Scientist: The target is the focal adhesion kinase targeting (FAT) domain.

Target sequence: MLWDDIPEPEFPKKPQNPSQIEGTQKLLNKDLANLISKMRLAQQNSGTSLSSEFQRQMLTASHALAVDAKNLLDAVDQAKLQANLAKPCSE

Starting binder: SDLREERRAAARKLERIIREIEASSSGGSSSSRRRRLKRALERLLAVLKSGNPSMSDFYAALIEIQNAL

Predicted starting complex, target first:
């Protein structure tokens, strides 16, 4: 798989509470694009003195992505709880 | 110079996030997505701890994260 052939990925939108979830989805898309950018830079610079710096930036971007992915799932869970209480108030 | 140290630090941070996902979602309504994200992050963790990580391994882990959500 070649870097140049991979389109800019985007997380699918699955809004349950639109304002909170859309915000976290946009942040995730930014994190994803940033991580891919650092991966490309690290690969392009793998034989240079800059390789370590871009790999370190990949690590930082990976952490940001992981944090924001968790926050999205928390927001989705929270939105589903809110919707269940409002819509099918069975308990 | 310090890349191995940075990878280990990043790995510990990622492990913490994985534990937080498991703990915060133990009774959650999106348990299958949390399991998939957990597995995807564990794949990313393995790539970070690898002595010679390839970019295709990173992309595979990234795609799994995208698919988990």
């Amino acid at each position: 798989m070649l870097w140049d052939d991979i389109p800019e990925p985007e997380f699918p939108k699955k809004p349950q509470n639109p304002s909170q979830i859309e915000g976290t989805q946009k942040l995730l898309n930014k994190d994803l694009a940033n991580l891919i950018s650092k991966m490309r830079l690290a690969q392009q610079n793998s034989g240079t003195s800059l390789s370590s710096e871009f790999q370190r930036q990949m690590l930082t971007a990976s952490h940001a992505l992981a944090v924001d992915a968790k926050n999205l799932l928390d927001a989705v869970d929270q939105a589903k709880l809110q919707a269940n209480l409002a819509k099918p108030c069975s308990e | 110079s310090d890349l191995r140290e940075e990878r280990r630090a990043a790995a510990r941070k990622l492990e913490r996030i994985i534990r937080e996902i498991e703990a915060s979602s133990s009774g959650g309504s999106s348990s299958s997505r949390r399991r998939r994200l957990k597995r995807a992050l564990e794949r990313l963790l393995a790539v970070l701890k690898s002595g010679n990580p390839s970019m295709s391994d990173f992309y595979a882990a990234l795609i799994e994260i995208q698919n988990a959500l």

Colleague: All structures and binding outcomes here come from computer prediction, and none is a laboratory measurement.

Scientist: The first round is Glu6→Asp + Ser30→Tyr. The binder's Glu6 rests against target Arg56, and its loop residue Ser30 hydrogen-bonds to target Asp77. What happens?

Colleague: The predicted effect is positive, and this becomes the working design. Asp6 only grazes target Arg56, while Tyr30 lies against target Val76 and Lys80. The ring may cover surface that serine cannot, but the paired substitutions share the credit.

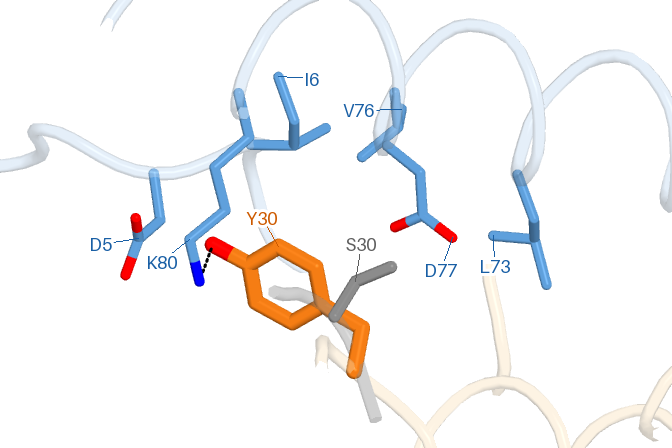
Ser30→Tyr near target Val76, Asp77 and Lys80, with the old side chain gray, the new one orange and target residues blue. These views use one predicted model apiece and draw its polar contacts as dashes; the text counts only contacts that most of the models share.

Scientist: Next is Leu62→Ala, in the binder's third helix. The leucine contacts target Leu32, Ile36 and Met39.

Colleague: Computed binding goes down. Alanine only brushes target Leu32, Leu35 and Leu65, and the binder shifts. A methyl group probably leaves this hydrophobic patch underfilled.

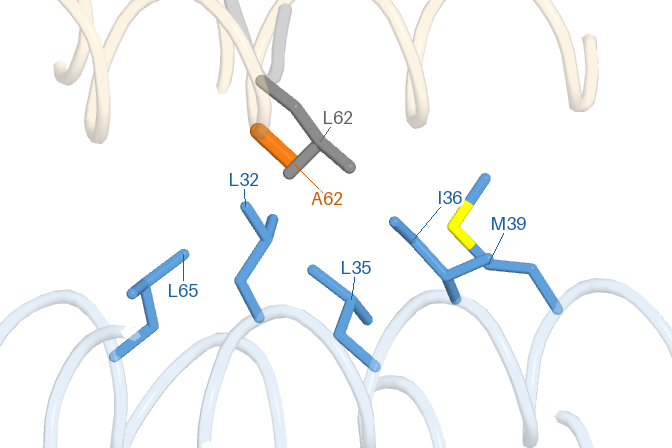
Leu62→Ala with target Leu32, Leu35, Ile36, Met39 and Leu65.

Scientist: What about Ser29→Glu? That binder loop residue has no lasting target contact.

Colleague: Predicted binding is about the same, so serine stays. Glutamate finds no steady partner either, and its charge presumably faces water.

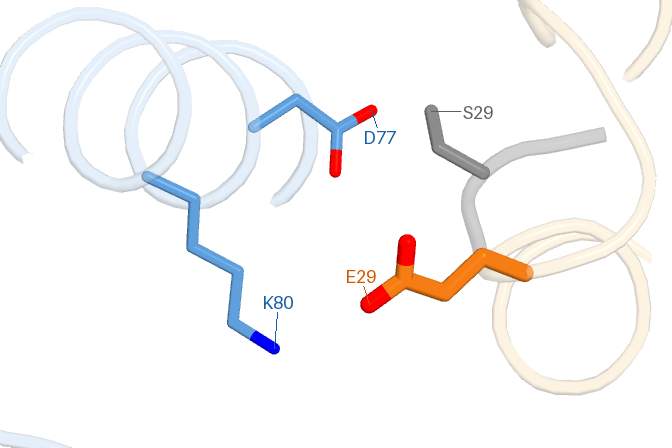
Ser29→Glu with target Asp77 and Lys80.

Scientist: And Leu45→Phe, where the binder's second helix lightly touches target Leu59?

Colleague: It is predicted to bind much worse. Phenylalanine makes no stable target contact, and the first helix rearranges its contacts, with binder Ile17 leaving target His63. The ring might crowd the binder's own core, though the contacts don't establish that.

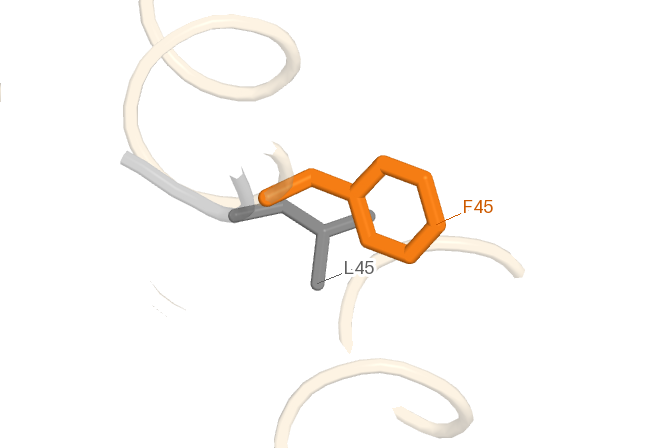
Leu45→Phe, with the old binder overlaid on the new pose and no target residue close enough to draw.

Scientist: Then Phe58→Trp, in the binder's third helix. The phenylalanine sits against target Met39 and Met58.

Colleague: Computed binding goes up, and Trp58 joins the working design. It keeps both methionines and also reaches target Leu35, Leu59 and Ser62. The binder repositions, and its Asp6 forms a salt bridge with target Arg56. The larger ring system likely fills this mostly nonpolar site better.

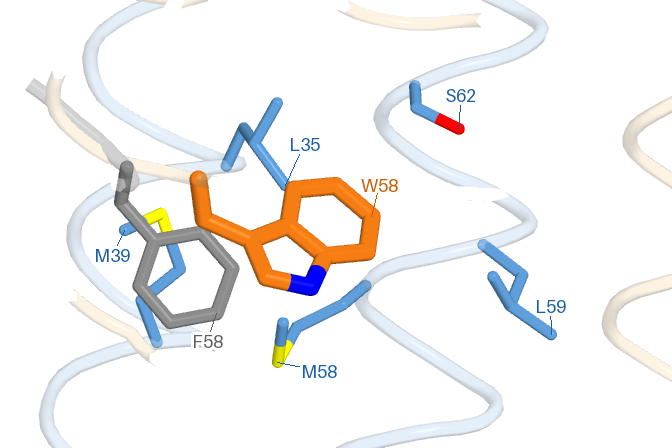
Phe58→Trp with target Leu35, Met39, Met58, Leu59 and Ser62.

Scientist: How about Ile17→Met + Glu20→Gln, in the binder's first helix? Ile17 contacts target Ala66, Val67 and Lys70, and Glu20 lies against that same lysine.

Colleague: The predicted effect is negative, although both new residues keep those partners. Methionine is more flexible than isoleucine, and glutamine removes a negative charge beside a lysine. Either could matter.

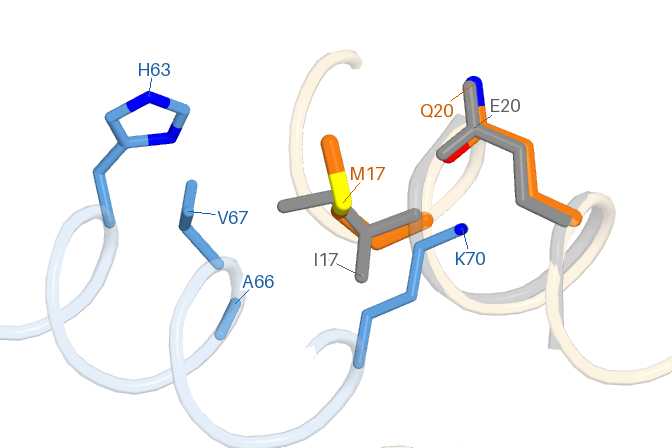
Ile17→Met + Glu20→Gln with target His63, Ala66, Val67 and Lys70.

Scientist: Ser24→Gly comes next. This serine in the binder's first helix grazes target Asp74 and Asp77.

Colleague: Computed binding hardly moves, and the working design stands. Glycine still skims target Asp77, and binder Arg34 gains a salt bridge to target Asp74. The serine side chain seems to contribute little.

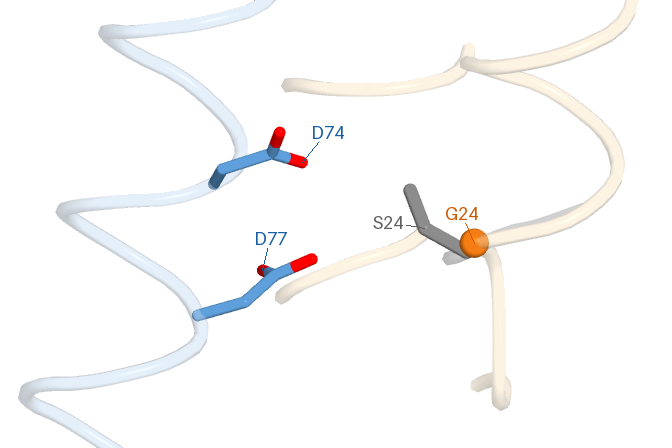
Ser24→Gly with target Asp74 and Asp77.

Scientist: What does Ser1→Asp do? The binder's first residue just reaches target Arg56.

Colleague: That variant is predicted to bind worse. Aspartate might be expected to pair with the arginine, but it makes no steady contact. So small a contact change leaves the decline unexplained.

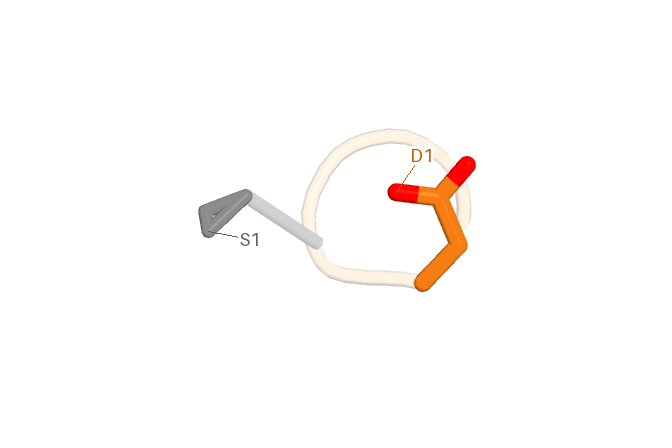
Ser1→Asp, with the old binder overlaid on the new pose and no target residue within drawing range.

Scientist: Now Leu14→Asp + Ile17→Met. Binder Leu14 lightly touches target Ala66, and Ile17 meets target Ala66, Val67 and Lys70.

Colleague: Computed binding drops sharply, and the binder can no longer be placed reliably, so there are no new contacts to read. A charge at a probably buried leucine position could destabilize both the helical bundle and the interface, but the methionine may contribute too.

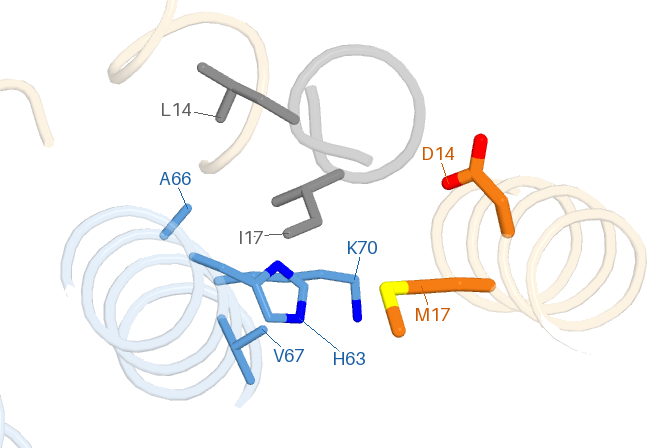
Leu14→Asp + Ile17→Met overlaid on the earlier design's pose, with target His63, Ala66, Val67 and Lys70.

Scientist: And Ser1→Asp + Ser24→Met? These binder serines graze target Arg56 and the target's Asp74 and Asp77, respectively.

Colleague: The predicted effect is negative. Asp1 again has no partner. Met24 settles against target Lys70, Leu73 and Asp74, while binder Arg34 loses its salt bridge to target Asp77. Asp1 alone already lowers predicted binding, so we can only say that the added packing fails to rescue it.

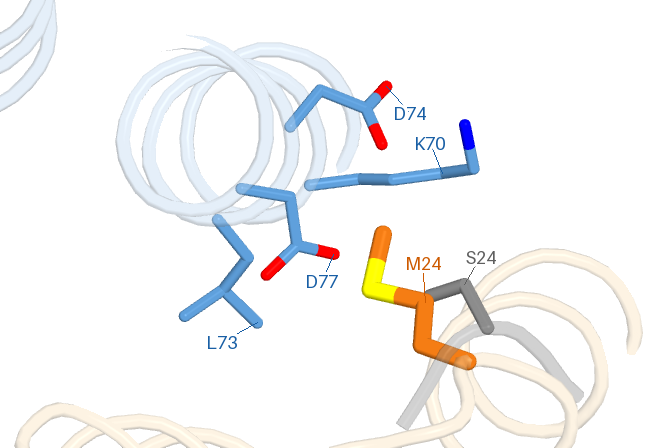
Ser24→Met with target Lys70, Leu73, Asp74 and Asp77.

Scientist: Consider Leu44→Arg + Leu69→Asn. Leu44, in the binder's second helix, brushes target Ser62, and its terminal Leu69 rests on target Leu28.

Colleague: This pair is predicted to bind far worse. Arg44 hydrogen-bonds to target Ser62 and Asn69 still touches target Leu28, but binder Trp58 loses target Leu35 and Met39. A long, charged side chain may disturb the tryptophan's site, though neither substitution is isolated.

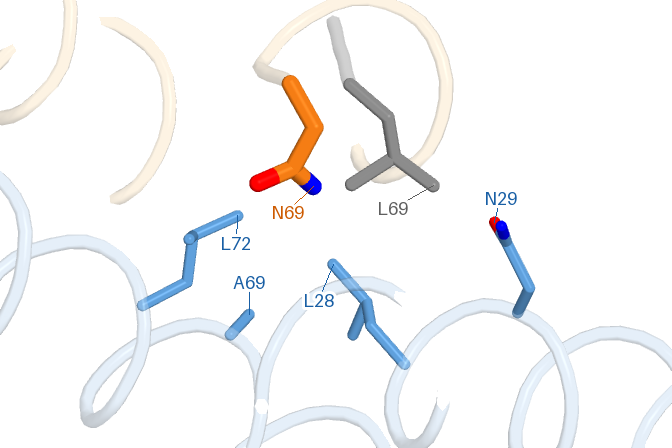
Leu69→Asn with target Leu28, Asn29, Ala69 and Leu72.

Scientist: What about the reversal Asp6→Glu? The binder's aspartate currently makes a salt bridge with target Arg56.

Colleague: The predicted effect is neutral, and Asp6 stays. Glutamate makes the same bridge, so either length appears to serve. That hints that Tyr30 drove the first round's gain, although the design has changed since.

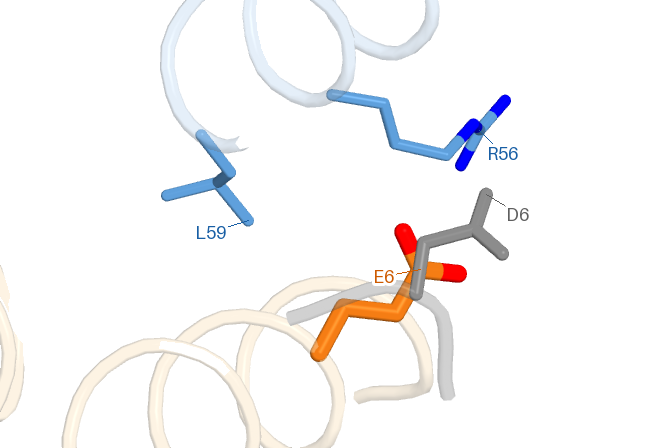
Asp6→Glu with target Arg56 and Leu59.

Scientist: Next, Trp58→Val. The binder's tryptophan spans target Leu35, Met39, Met58, Leu59 and Ser62.

Colleague: Computed binding falls. Valine retains only target Met39, the binder moves, and its Asp6 loses the bridge to target Arg56. Being hydrophobic is apparently not enough here without the size to span the site.

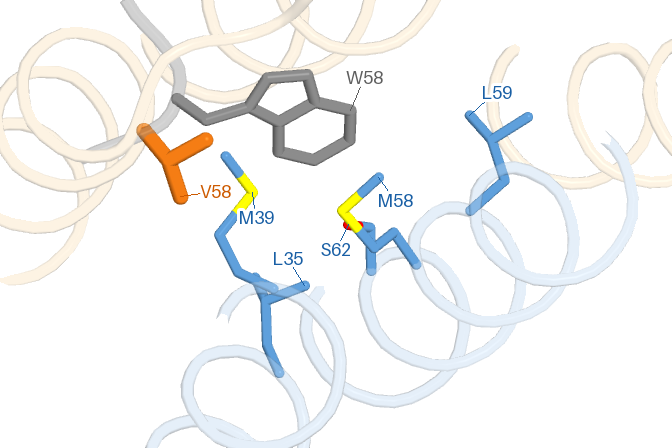
Trp58→Val with target Leu35, Met39, Met58, Leu59 and Ser62.

Scientist: And Ile21→Glu + Trp58→Tyr? Ile21, in the binder's first helix, lies on target Lys70 and Leu73, and Trp58 covers that same broad site.

Colleague: The predicted effect is strongly negative. Glu21 ends up near target Asp74, where like charges should repel, and Tyr58 holds only target Met39 and Met58. Repulsion and lost packing are both plausible causes, and this round cannot separate them.

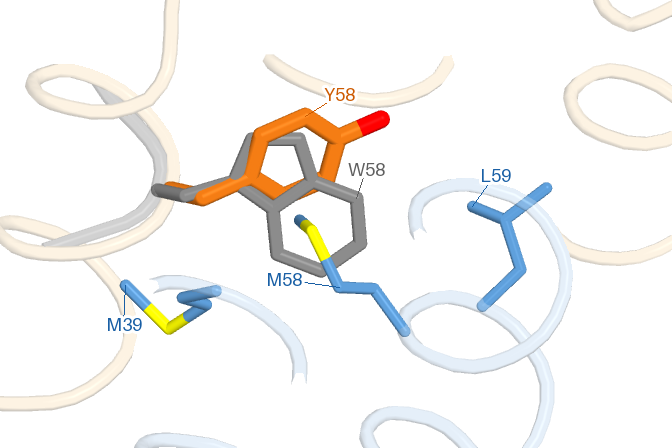
Trp58→Tyr with target Met39, Met58 and Leu59, the old binder overlaid on the new pose.

Scientist: What does Ile17→Met do alone? The binder's isoleucine still sits against target Ala66, Val67 and Lys70.

Colleague: It is predicted to bind worse. Methionine has the same partners, so the contacts offer no explanation, but the stiffer, branched isoleucine may fit more snugly. This substitution could account for the decline with Glu20→Gln, whereas the much larger loss with Leu14→Asp points to that aspartate.

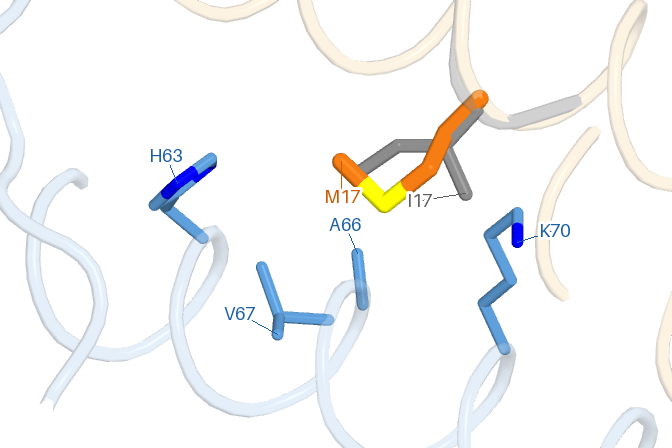
Ile17→Met with target His63, Ala66, Val67 and Lys70, the old binder overlaid on the new pose.

Scientist: Then Ile21→Val + Gln66→Met. Binder Ile21 contacts target Lys70 and Leu73, and Gln66, in the third helix, touches target Leu32.

Colleague: Computed binding is essentially unchanged, so neither is kept. Val21 gives up target Leu73, while Met66 adds target Leu28. A loss and a gain may cancel, or both may be minor.

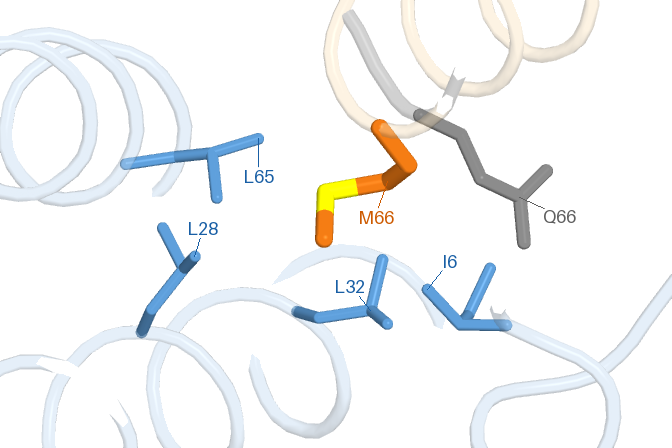
Gln66→Met with target Ile6, Leu28, Leu32 and Leu65.

Scientist: How does Leu69→Gln fare? The leucine ends the binder chain, against target Leu28.

Colleague: The variant is predicted to bind better and becomes the working design. Glutamine keeps target Leu28 and adds a hydrogen bond to target Asn29, while binder Leu41 gains target Ala69. Its methylene groups can pack while its amide reaches a polar partner. The shorter asparagine in the earlier pair lacks that bond, perhaps for want of reach.

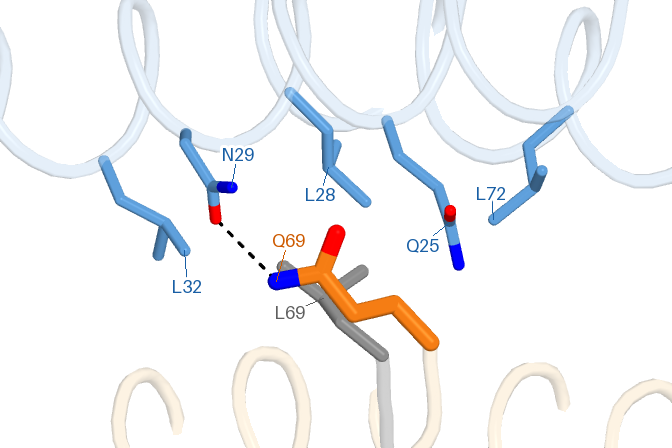
Leu69→Gln with target Gln25, Leu28, Asn29, Leu32 and Leu72.

Scientist: And Asp6→Pro, at the binder position that forms the salt bridge with target Arg56?

Colleague: Predicted binding stays about level, and Asp6 remains. Proline only skims target Arg56 and Leu59, while binder Leu3 now rests on the arginine. The bridge seems dispensable, or that packing compensates.

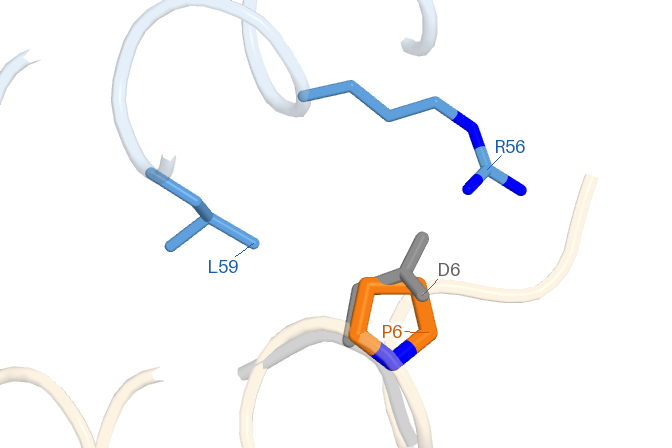
Asp6→Pro with target Arg56 and Leu59.

Scientist: Which design comes out best overall?

Colleague: The one carrying Glu6→Asp + Ser30→Tyr + Phe58→Trp + Leu69→Gln. It is predicted to bind far better than the start, with a confidently modelled interface.

Final sequence: SDLREDRRAAARKLERIIREIEASSSGGSYSSRRRRLKRALERLLAVLKSGNPSMSDWYAALIEIQNAQ

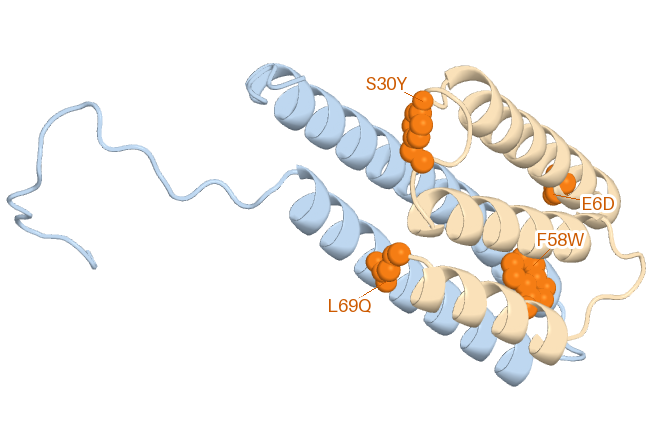
The final complex, with the target pale blue, the binder pale orange and side chains that differ from the start as orange spheres.

Scientist: So what does this target want from a binder?

Colleague: The predictions favor well-filled nonpolar sites with polar contacts at the edges. On the binder, that means a large aromatic at 58, best met by tryptophan, across target Leu35, Met39, Met58 and Leu59. It also means leucine at 62 against target Leu32, Leu35 and Met39, isoleucine at 17 against target Ala66, Val67 and Lys70, and glutamine at 69 for target Leu28 and Asn29. Binder Leu37, Leu41, Met55, Tyr59 and Ile65 extend the packing, and Arg34 pairs with target Asp77, though none of these is varied. Tyr30 is less certain, since its early contacts are absent from the final interface. Binder positions 6 and 29 look tolerant, and 24 accepts glycine.

The predictions disfavor small side chains at binder positions 58 and 62, methionine at 17, phenylalanine at 45 and aspartate at 1. They also caution against charges replacing the binder's hydrophobic Leu14, Ile21 or Leu44, although that evidence comes only from paired substitutions.